# Substitutions in a nanobody designed against a Tunicatimonas nucleotidyltransferase domain protein

Target sequence: MPLTNLLTSLLQKALPQIQAIYLFGSIAQGQSTPESDVDIAILCPERLEPLHRWNLAQQLARELHRDVDLIDLQQASTVMRFQVVSTSERIYTQDENKMAWWELQVYQLYLTLNDDRKPILDEIKKTGTIYGR

Starting nanobody sequence: EVQLQASGGGLVQAGGSLRLSCAASRSISNALVVGWYRQAPGKQRELVASIFSNGVKLYPDSVKGRFAISRDNAENTVYLQMNSLKPEDTAVYYCNTIYRYLGQFWGQGTQVTVSS

A model of the two together, with the target as the first chain:
Amino acid sequence: MPLTNLLTSLLQKALPQIQAIYLFGSIAQGQSTPESDVDIAILCPERLEPLHRWNLAQQLARELHRDVDLIDLQQASTVMRFQVVSTSERIYTQDENKMAWWELQVYQLYLTLNDDRKPILDEIKKTGTIYGR
Amino acid sequence: EVQLQASGGGLVQAGGSLRLSCAASRSISNALVVGWYRQAPGKQRELVASIFSNGVKLYPDSVKGRFAISRDNAENTVYLQMNSLKPEDTAVYYCNTIYRYLGQFWGQGTQVTVSS
């Protein structure tokens, strides 16, 4: 069974109201080995309780025979949400249209933060490209 | 530093059609999302259509069924087909791209005017 099918099946069973599942990190970038950690982000209608999230991550690790890092997107910062959505593979969604609107909102919120920080970011680009100042 | 050039606007009677084009100076194949927004005088800019890298398309209810977004990655061009136009569609239409690392870019806009 492909990794994505197994993950989707396990997560849907454990979280019947799950709205989306993302694979990110080395696996999503095609840079993984069979022993690589599995970086997973999920979205549910409500935040997960910490013990529940921890138990689920341990269950996934046992089933996959690999270390698992599980992120709850309801609790993630705008920066973390952007990182996941922009660099990951969404392997499951309950409603493609609703998730596309949610993802667009994440992009727009993140860009608002960068717009407010533009002078600082422009200086970093200039320093990192030409000067180490 | 992506330059976007929107074109294809004009004056059209209600019920008519227009096709907008947006040529990008850089590949749109690795953009996270490309889309069209519009702004009428005195109103906030609003989304008209988006197309994501995975091909998913979004439309607000006000244009759903009448407008269609598409893209030609080989020509680095995004299109908006607008059918069954209404006077309420009168606005300046802006194309938009969002890239993971480069950020967001806007075109200069093209005027669409729909007469009754």

The site on this nucleotidyltransferase domain-containing protein was largely helical. The binder's CDR1 met target F82, S86 and Y107, while CDR2 covered target E96, N97, A100, W101, L104 and Y107. CDR3 reached target S86, T87 and L111. From the binder framework, L47 lay against target W101 and Y37 hydrogen-bonded to target Q108.

All structures and binding effects here were computed, not measured, and may be mistaken. Numbering is sequential along each chain and follows no antibody scheme. Substitutions always refer to the binder, and each trial was built on and compared with the best design so far.

## Trial 1: N54R+V56T+Y99F+Y101D

In CDR2, N54 grazed target R90 and E96, and V56 rested against E96. Y99 and Y101 in CDR3 had no lasting target contact. Incorporating these substitutions was predicted to boost affinity, and all four were carried forward.

R54 formed a salt bridge with target E103 and lay along target R90 despite their shared positive charge. T56, similar in shape to valine, added a hydrogen bond to target E96. F99 and D101 stayed off the target, so the new polar pairings were the likeliest explanation, although neither was tested alone.

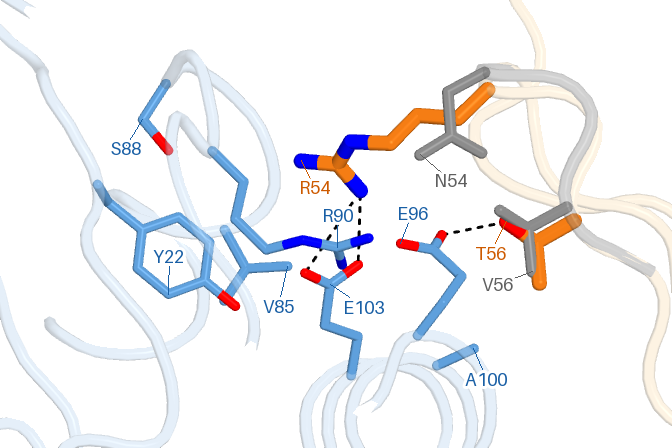
N54R and V56T near target R90, E96 and E103, with old side chains in gray, new ones in orange and target residues in blue. These views use one predicted model apiece and draw its polar contacts as dashes; the text goes by what most predictions agree on, which may be fewer bonds.

## Trial 2: L32G+L58F+Y59F+R100Y

L32 in CDR1 sat against target F82, S86 and Y107, and R100 in CDR3 against target F82, S86 and T87. In CDR2, L58 covered target A100 and W101, which Y59 only brushed. The model suggested that this set left affinity far lower than before.

G32 and Y100 kept only faint contact, and the hydrogen bonds from binder Y37 and T56 disappeared. F58 extended to target N97, which also bonded to the F59 backbone. Thinner coverage around target F82 and S86 probably outweighed such additions.

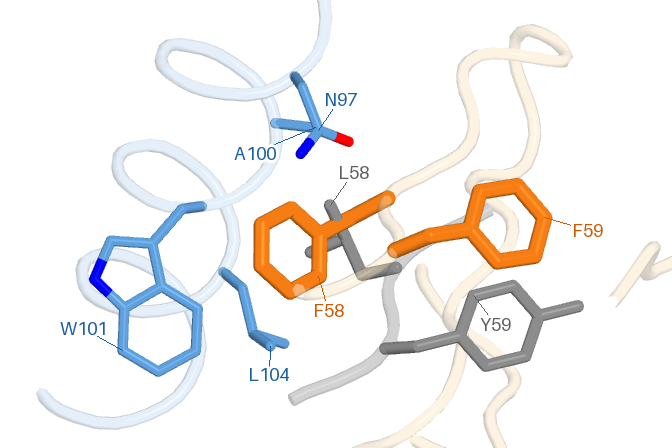
L58F and Y59F beside target N97, A100, W101 and L104.

## Trial 3: L32W+V33L+L58P+R100K

Binder L32 and V33 shared target Y107, L58 lay over target A100 and W101, and R100 spanned target F82, S86 and T87. Predicted engagement of the target by this variant waned sharply.

The model could not place the binder reliably, so no new contacts could be read. Tryptophan may have crowded the interface and proline may have distorted the backbone, but the effects were inseparable.

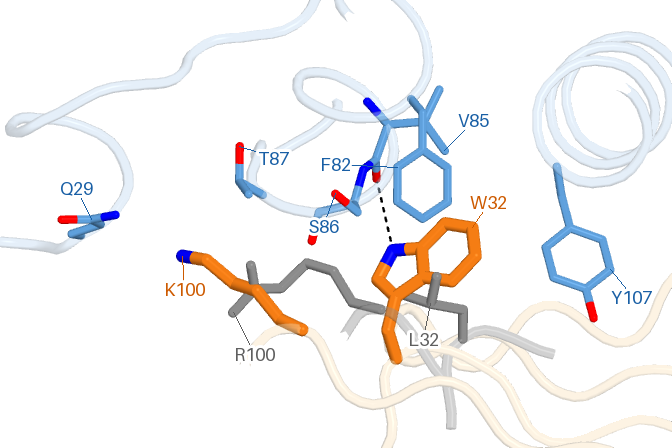
L32W and R100K with target F82, S86, T87 and Y107.

## Trial 4: V33A+Y59N+R100G+G103L

Binder V33 touched target Y107, and R100 met target F82, S86 and T87. Binder Y59 and G103 skimmed target W101 and L111, respectively. Incorporating the set was expected to reduce affinity greatly.

The binder shifted. A33 and L103 had no stable partner, while N59 and G100 made only glancing contact. Shortening the side chains at 33 and 100 plausibly removed more than new contacts, such as binder L102 with target Y110, could replace.

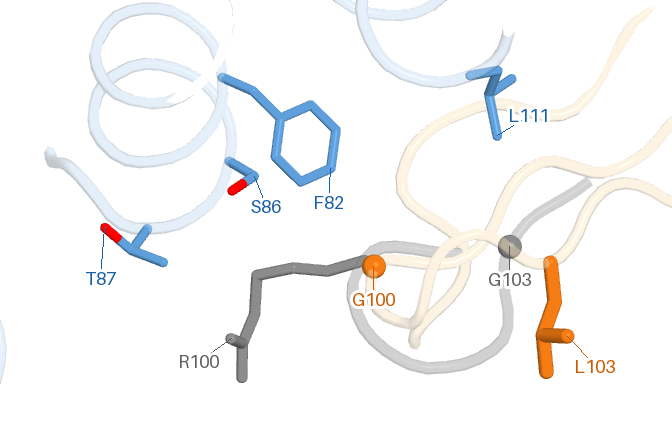
R100G and G103L near target F82, S86, T87 and L111.

## Trial 5: V33M

V33 in CDR1 leaned on the ring of target Y107. The model suggested that V33M left affinity about where it was, and the substitution was not kept.

M33 met target L104 instead. Binder R54 gained hydrogen bonds to the backbone of target V85 and S88, and binder P60 reached target W101, with no net benefit. The flexible methionine seemed to trade one hydrophobic partner for another.

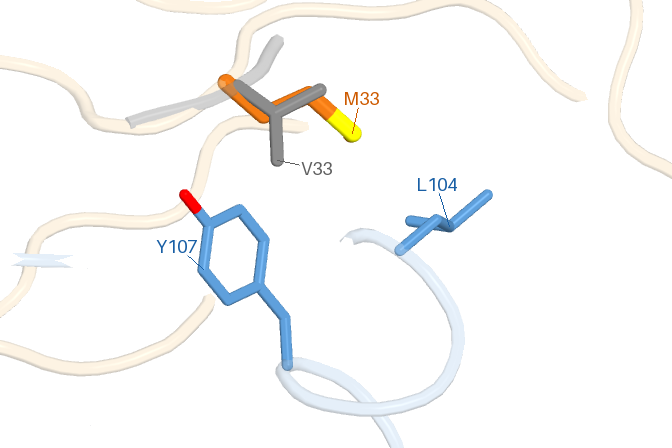
V33M beside target L104 and Y107.

## Trial 6: L58Q

Binder L58 covered the nonpolar patch formed by target A100 and W101. Modelled engagement by the L58Q variant weakened.

Q58 touched the same residues, and binder R54 added a hydrogen bond to the backbone of target V85. The likely cost was chemical: an amide pressed against a methyl group and an indole ring gives up water with little in return.

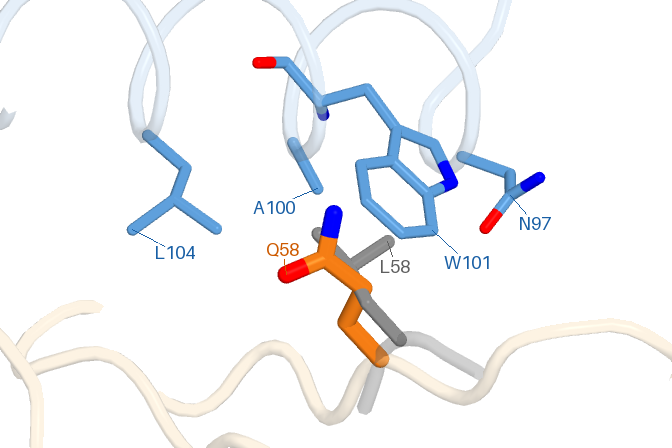
L58Q among target N97, A100, W101 and L104.

## Trial 7: L32G+F52H+R54L+L58V

Binder L32 contacted target F82, S86 and Y107, while F52 in CDR2 lay across target A100, L104 and Y107. Binder R54 paired with target E103, and L58 covered target A100 and W101. Incorporating these substitutions was predicted to reduce affinity severely.

No dependable binding arrangement emerged. The set shrank hydrophobic side chains and removed the charge needed for the salt bridge, and any of these changes could have contributed.

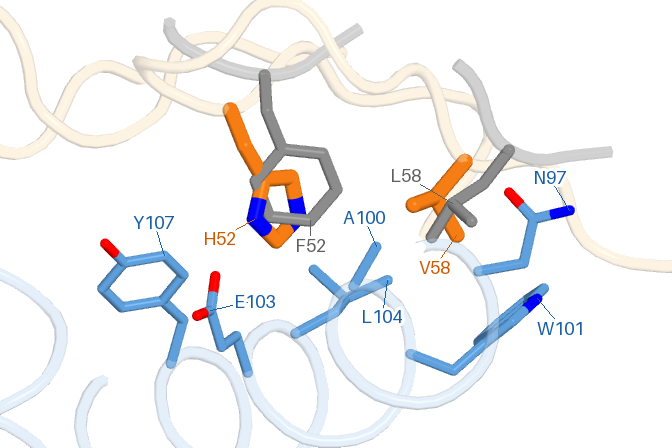
F52H and L58V with target A100, W101, L104 and Y107.

## Trial 8: L58I

Binder L58 still occupied the patch at target A100 and W101. The model suggested that L58I left affinity higher than before, and this variant became the best design so far.

I58 kept the same partners, and framework P60 settled against target W101. That contact had also appeared with V33M without a gain, so it was an incomplete explanation. Isoleucine stays nonpolar, unlike glutamine, and branches nearer the backbone than leucine, which may have given a snugger fit.

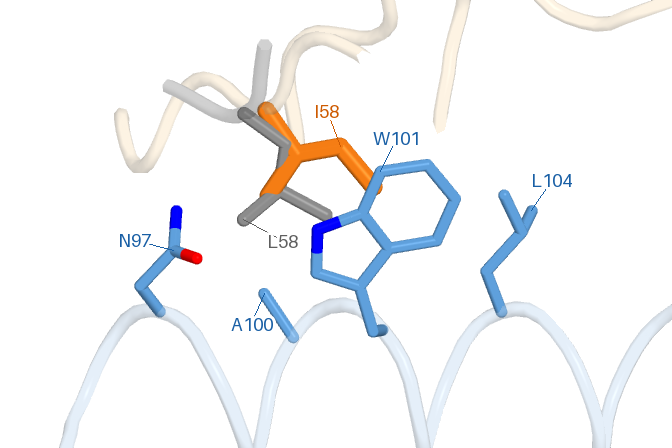
L58I next to target N97, A100, W101 and L104.

## Trial 9: T56I+I58V+Y59A+R100T

Binder T56 hydrogen-bonded to target E96, I58 covered target A100 and W101, and Y59 grazed W101. Binder R100 stretched across target F82, S86 and T87. Computed engagement by this variant fell steeply.

The binder's placement was too uncertain to interpret. Isoleucine cannot supply threonine's side-chain hydrogen bond, and the other replacements were all smaller, so several losses may have combined.

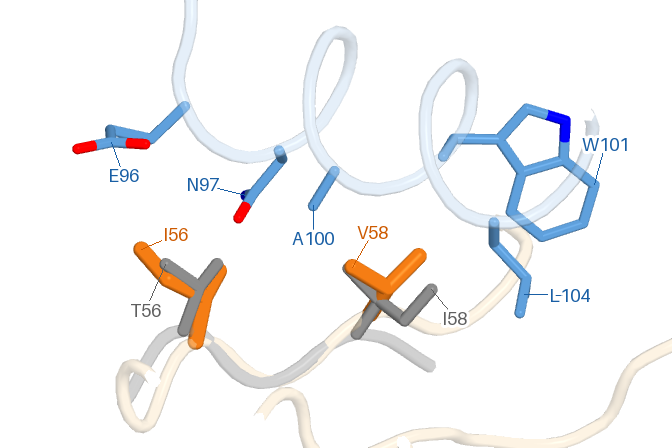
T56I and I58V near target E96, A100 and W101.

## Trial 10: L32Y

Binder L32 nestled among target F82, S86 and Y107. Incorporating L32Y was expected to reduce affinity.

Y32 stayed against target Y107 and hydrogen-bonded to target E103, but left F82 and S86. Binder V33 and F52 both lost target Y107, and F52 also lost target L104. Despite gains elsewhere, the larger ring appeared to disturb a hydrophobic cluster worth more than the new bond.

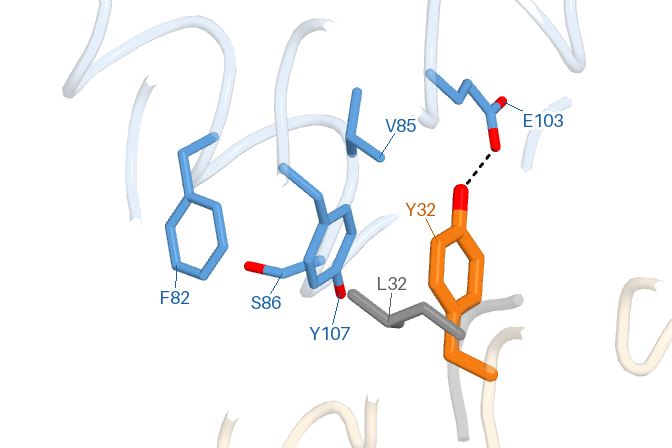
L32Y with target F82, S86, E103 and Y107.

## Trial 11: L32Y+F52M+R54N+R100P

Binder L32 and R100 shared target F82 and S86, F52 covered target A100, L104 and Y107, and R54 bridged to target E103. The model suggested that this combination left affinity far below its previous level.

The binder moved. Y32 retained only target Y107, M52 exchanged that residue for target E103, and P100 lost hold of the target. N54 hydrogen-bonded to target E96 in place of the salt bridge. L32Y was already unfavorable alone, and the other losses probably compounded it.

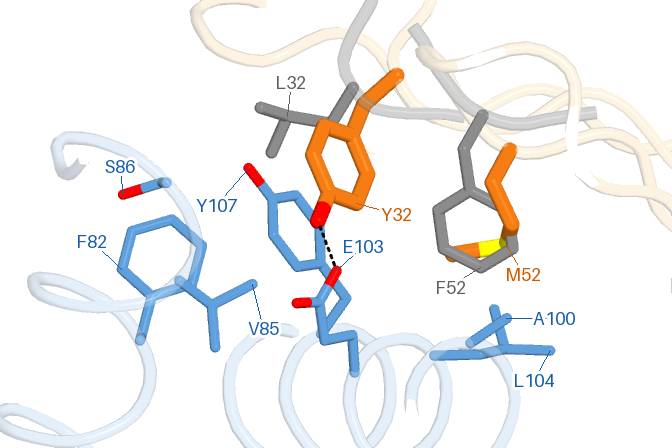
F52M and L32Y near target F82, A100, E103, L104 and Y107.

## Trial 12: R100L

Binder R100 lay along target F82, S86 and T87. Predicted engagement by the R100L variant waned.

L100 kept target F82 and T87 but no longer reached S86. Arginine's length and polar tip probably suited this partly hydroxyl-bearing surface better than a shorter, purely nonpolar side chain.

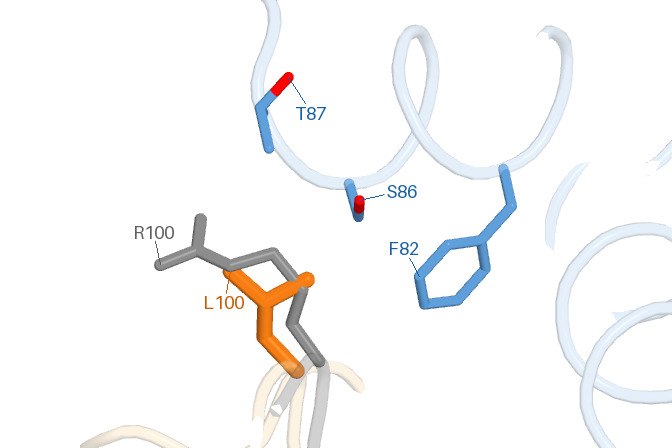
R100L beside target F82, S86 and T87.

## Trial 13: S53G+R54N+T56R+I58L

In CDR2, S53 had no regular target partner, R54 and T56 bonded to target E103 and E96, and I58 covered target A100 and W101. Incorporating the set was predicted to cause a large drop in affinity.

The binder repositioned, with G53 and N54 off the target, although L58 held its patch. R56 sat near the like charge of target R90 with no compensating salt bridge. Losing both polar pairings likely added to the cost of restoring leucine.

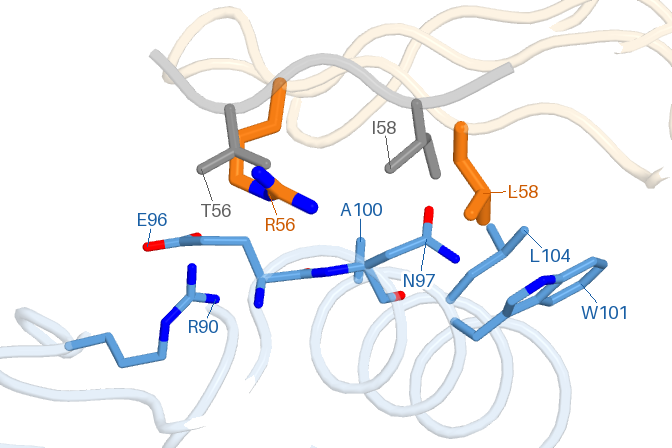
I58L and T56R with target R90, E96, A100 and W101.

## Trial 14: L32D+K57L+Y59V+Q104I

Binder L32 met target F82, S86 and Y107, and Q104 in CDR3 rested on target L111. Binder K57 and Y59 lightly touched target N97 and W101, respectively. The model suggested that these substitutions left affinity much lower.

D32 kept only target Y107, L57 still brushed target N97, and V59 lost contact. I104 added target Q108, but binder I98 lost target L111 and R100 lost target T87. A carboxylate in leucine's aromatic surroundings was a plausible culprit, though it was not isolated.

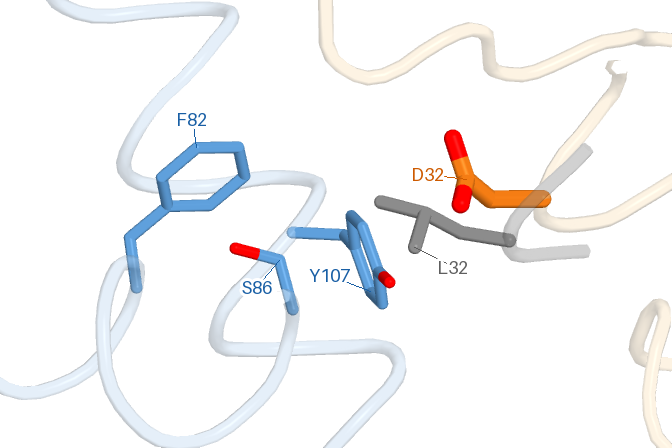
L32D beside target F82, S86 and Y107.

## Trial 15: R54N+T56R+K57T+R100P

Binder R54 and T56 paired with target E103 and E96, K57 skimmed target N97, and R100 covered target F82, S86 and T87. Modelled engagement by this variant declined markedly.

N54 and T57 made no persistent contact, R56 again approached the positive target R90, and P100 just reached target F82. Moving the arginine along CDR2 did not recreate the salt bridge, and the weakened CDR3 contact probably cost more still.

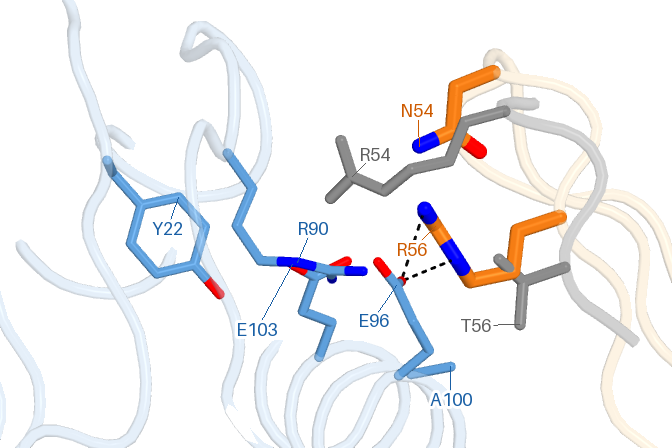
T56R and R54N near target R90, E96 and E103.

## Trial 16: V34L+R54N+K57I+I58L

V34 in CDR1 had no stable target contact. Binder R54 held target E103, K57 grazed target N97, and I58 lay over target A100 and W101. Incorporating the set was expected to reduce affinity substantially.

The binder sat differently. L58 kept its partners, but L34, N54 and I57 had none. The missing salt bridge and the return to leucine were likely contributors, and indirect effects from positions 34 and 57 could not be excluded.

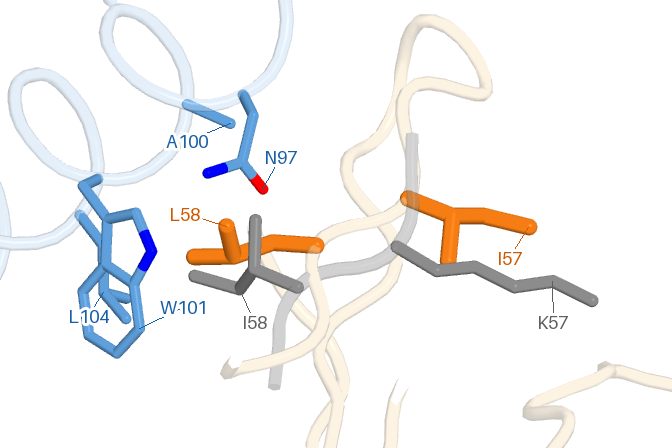
I58L and K57I with target N97, A100, W101 and L104.

## Trial 17: L32Y+S53G+R54N+I58L

Binder L32 touched target F82, S86 and Y107, while S53 had no settled partner. Binder R54 bridged to target E103, and I58 covered target A100 and W101. The model suggested that affinity ended far lower than before.

In a shifted arrangement, Y32 and N54 hydrogen-bonded to target E103 and E96, L58 added target N97, and G53 stayed clear. However, binder F52 lost target Y107, I98 lost target L111, and R100 lost target F82. As with L32Y alone, new hydrogen bonds apparently failed to repay disrupted packing.

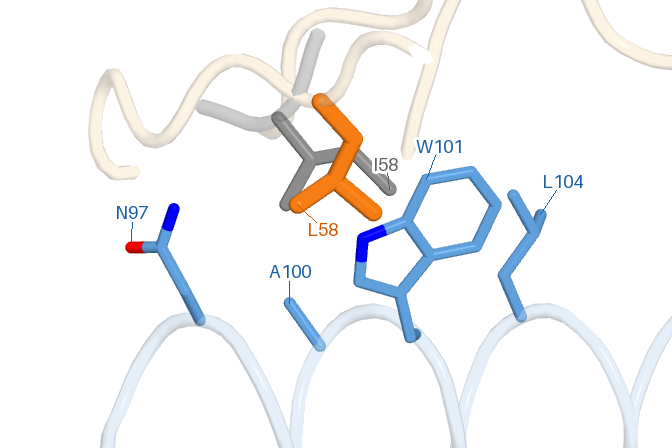
I58L among target N97, A100, W101 and L104.

## Trial 18: V33I

In the best design so far, binder V33 touched both target L104 and Y107. Computed engagement by the V33I variant decreased.

I33 retained only target Y107, while binder I58 picked up target L104. Size alone did not explain the loss, since methionine had been tolerated before L58I was adopted. The stiffer, branched isoleucine may have had more trouble accommodating its extra carbon.

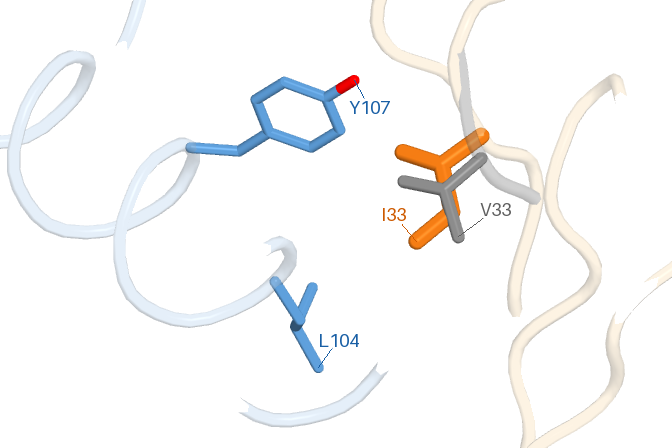
V33I next to target L104 and Y107.

## The final design and what the target wants

The best design overall came from trial 8 and carried N54R+V56T+L58I+Y99F+Y101D. It was predicted to bind far better than the start, with a confidently modelled interface.

Final nanobody sequence: EVQLQASGGGLVQAGGSLRLSCAASRSISNALVVGWYRQAPGKQRELVASIFSRGTKIYPDSVKGRFAISRDNAENTVYLQMNSLKPEDTAVYYCNTIFRDLGQFWGQGTQVTVSS

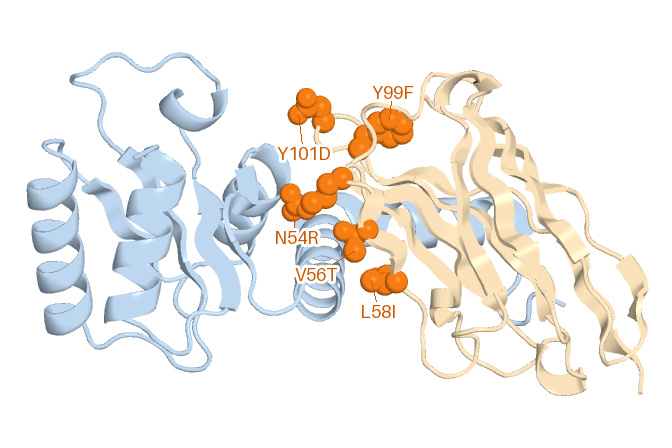
The final complex, with the target in pale blue, the binder in pale orange and side chains that differ from the start as orange spheres.

The predictions favored a closely fitted hydrophobic center over target A100, W101, L104 and Y107. This meant compact aliphatic residues at binder 32 and 33, with leucine at 32 also reaching target F82 and S86, and isoleucine over leucine or glutamine at 58. Binder F52 spanned this center, although it was never varied alone. Binder L47 and P60 flanked target W101, I98 and Q104 covered target L111, and Y37 bonded to target Q108.

Around that center, the predictions favored arginine at binder 54 for target E103 and threonine at 56 for target E96, though these were only ever changed in groups. At binder 100, they favored arginine's long reach across target F82, S86 and T87.

The substitutions to avoid on single-change evidence were L32Y, V33I, L58Q and R100L. Less directly, the predictions argued against glycine or aspartate at binder 32, glycine or proline at 100, an unpaired positive charge near target R90, and giving up hydrophobic packing for extra hydrogen bonds.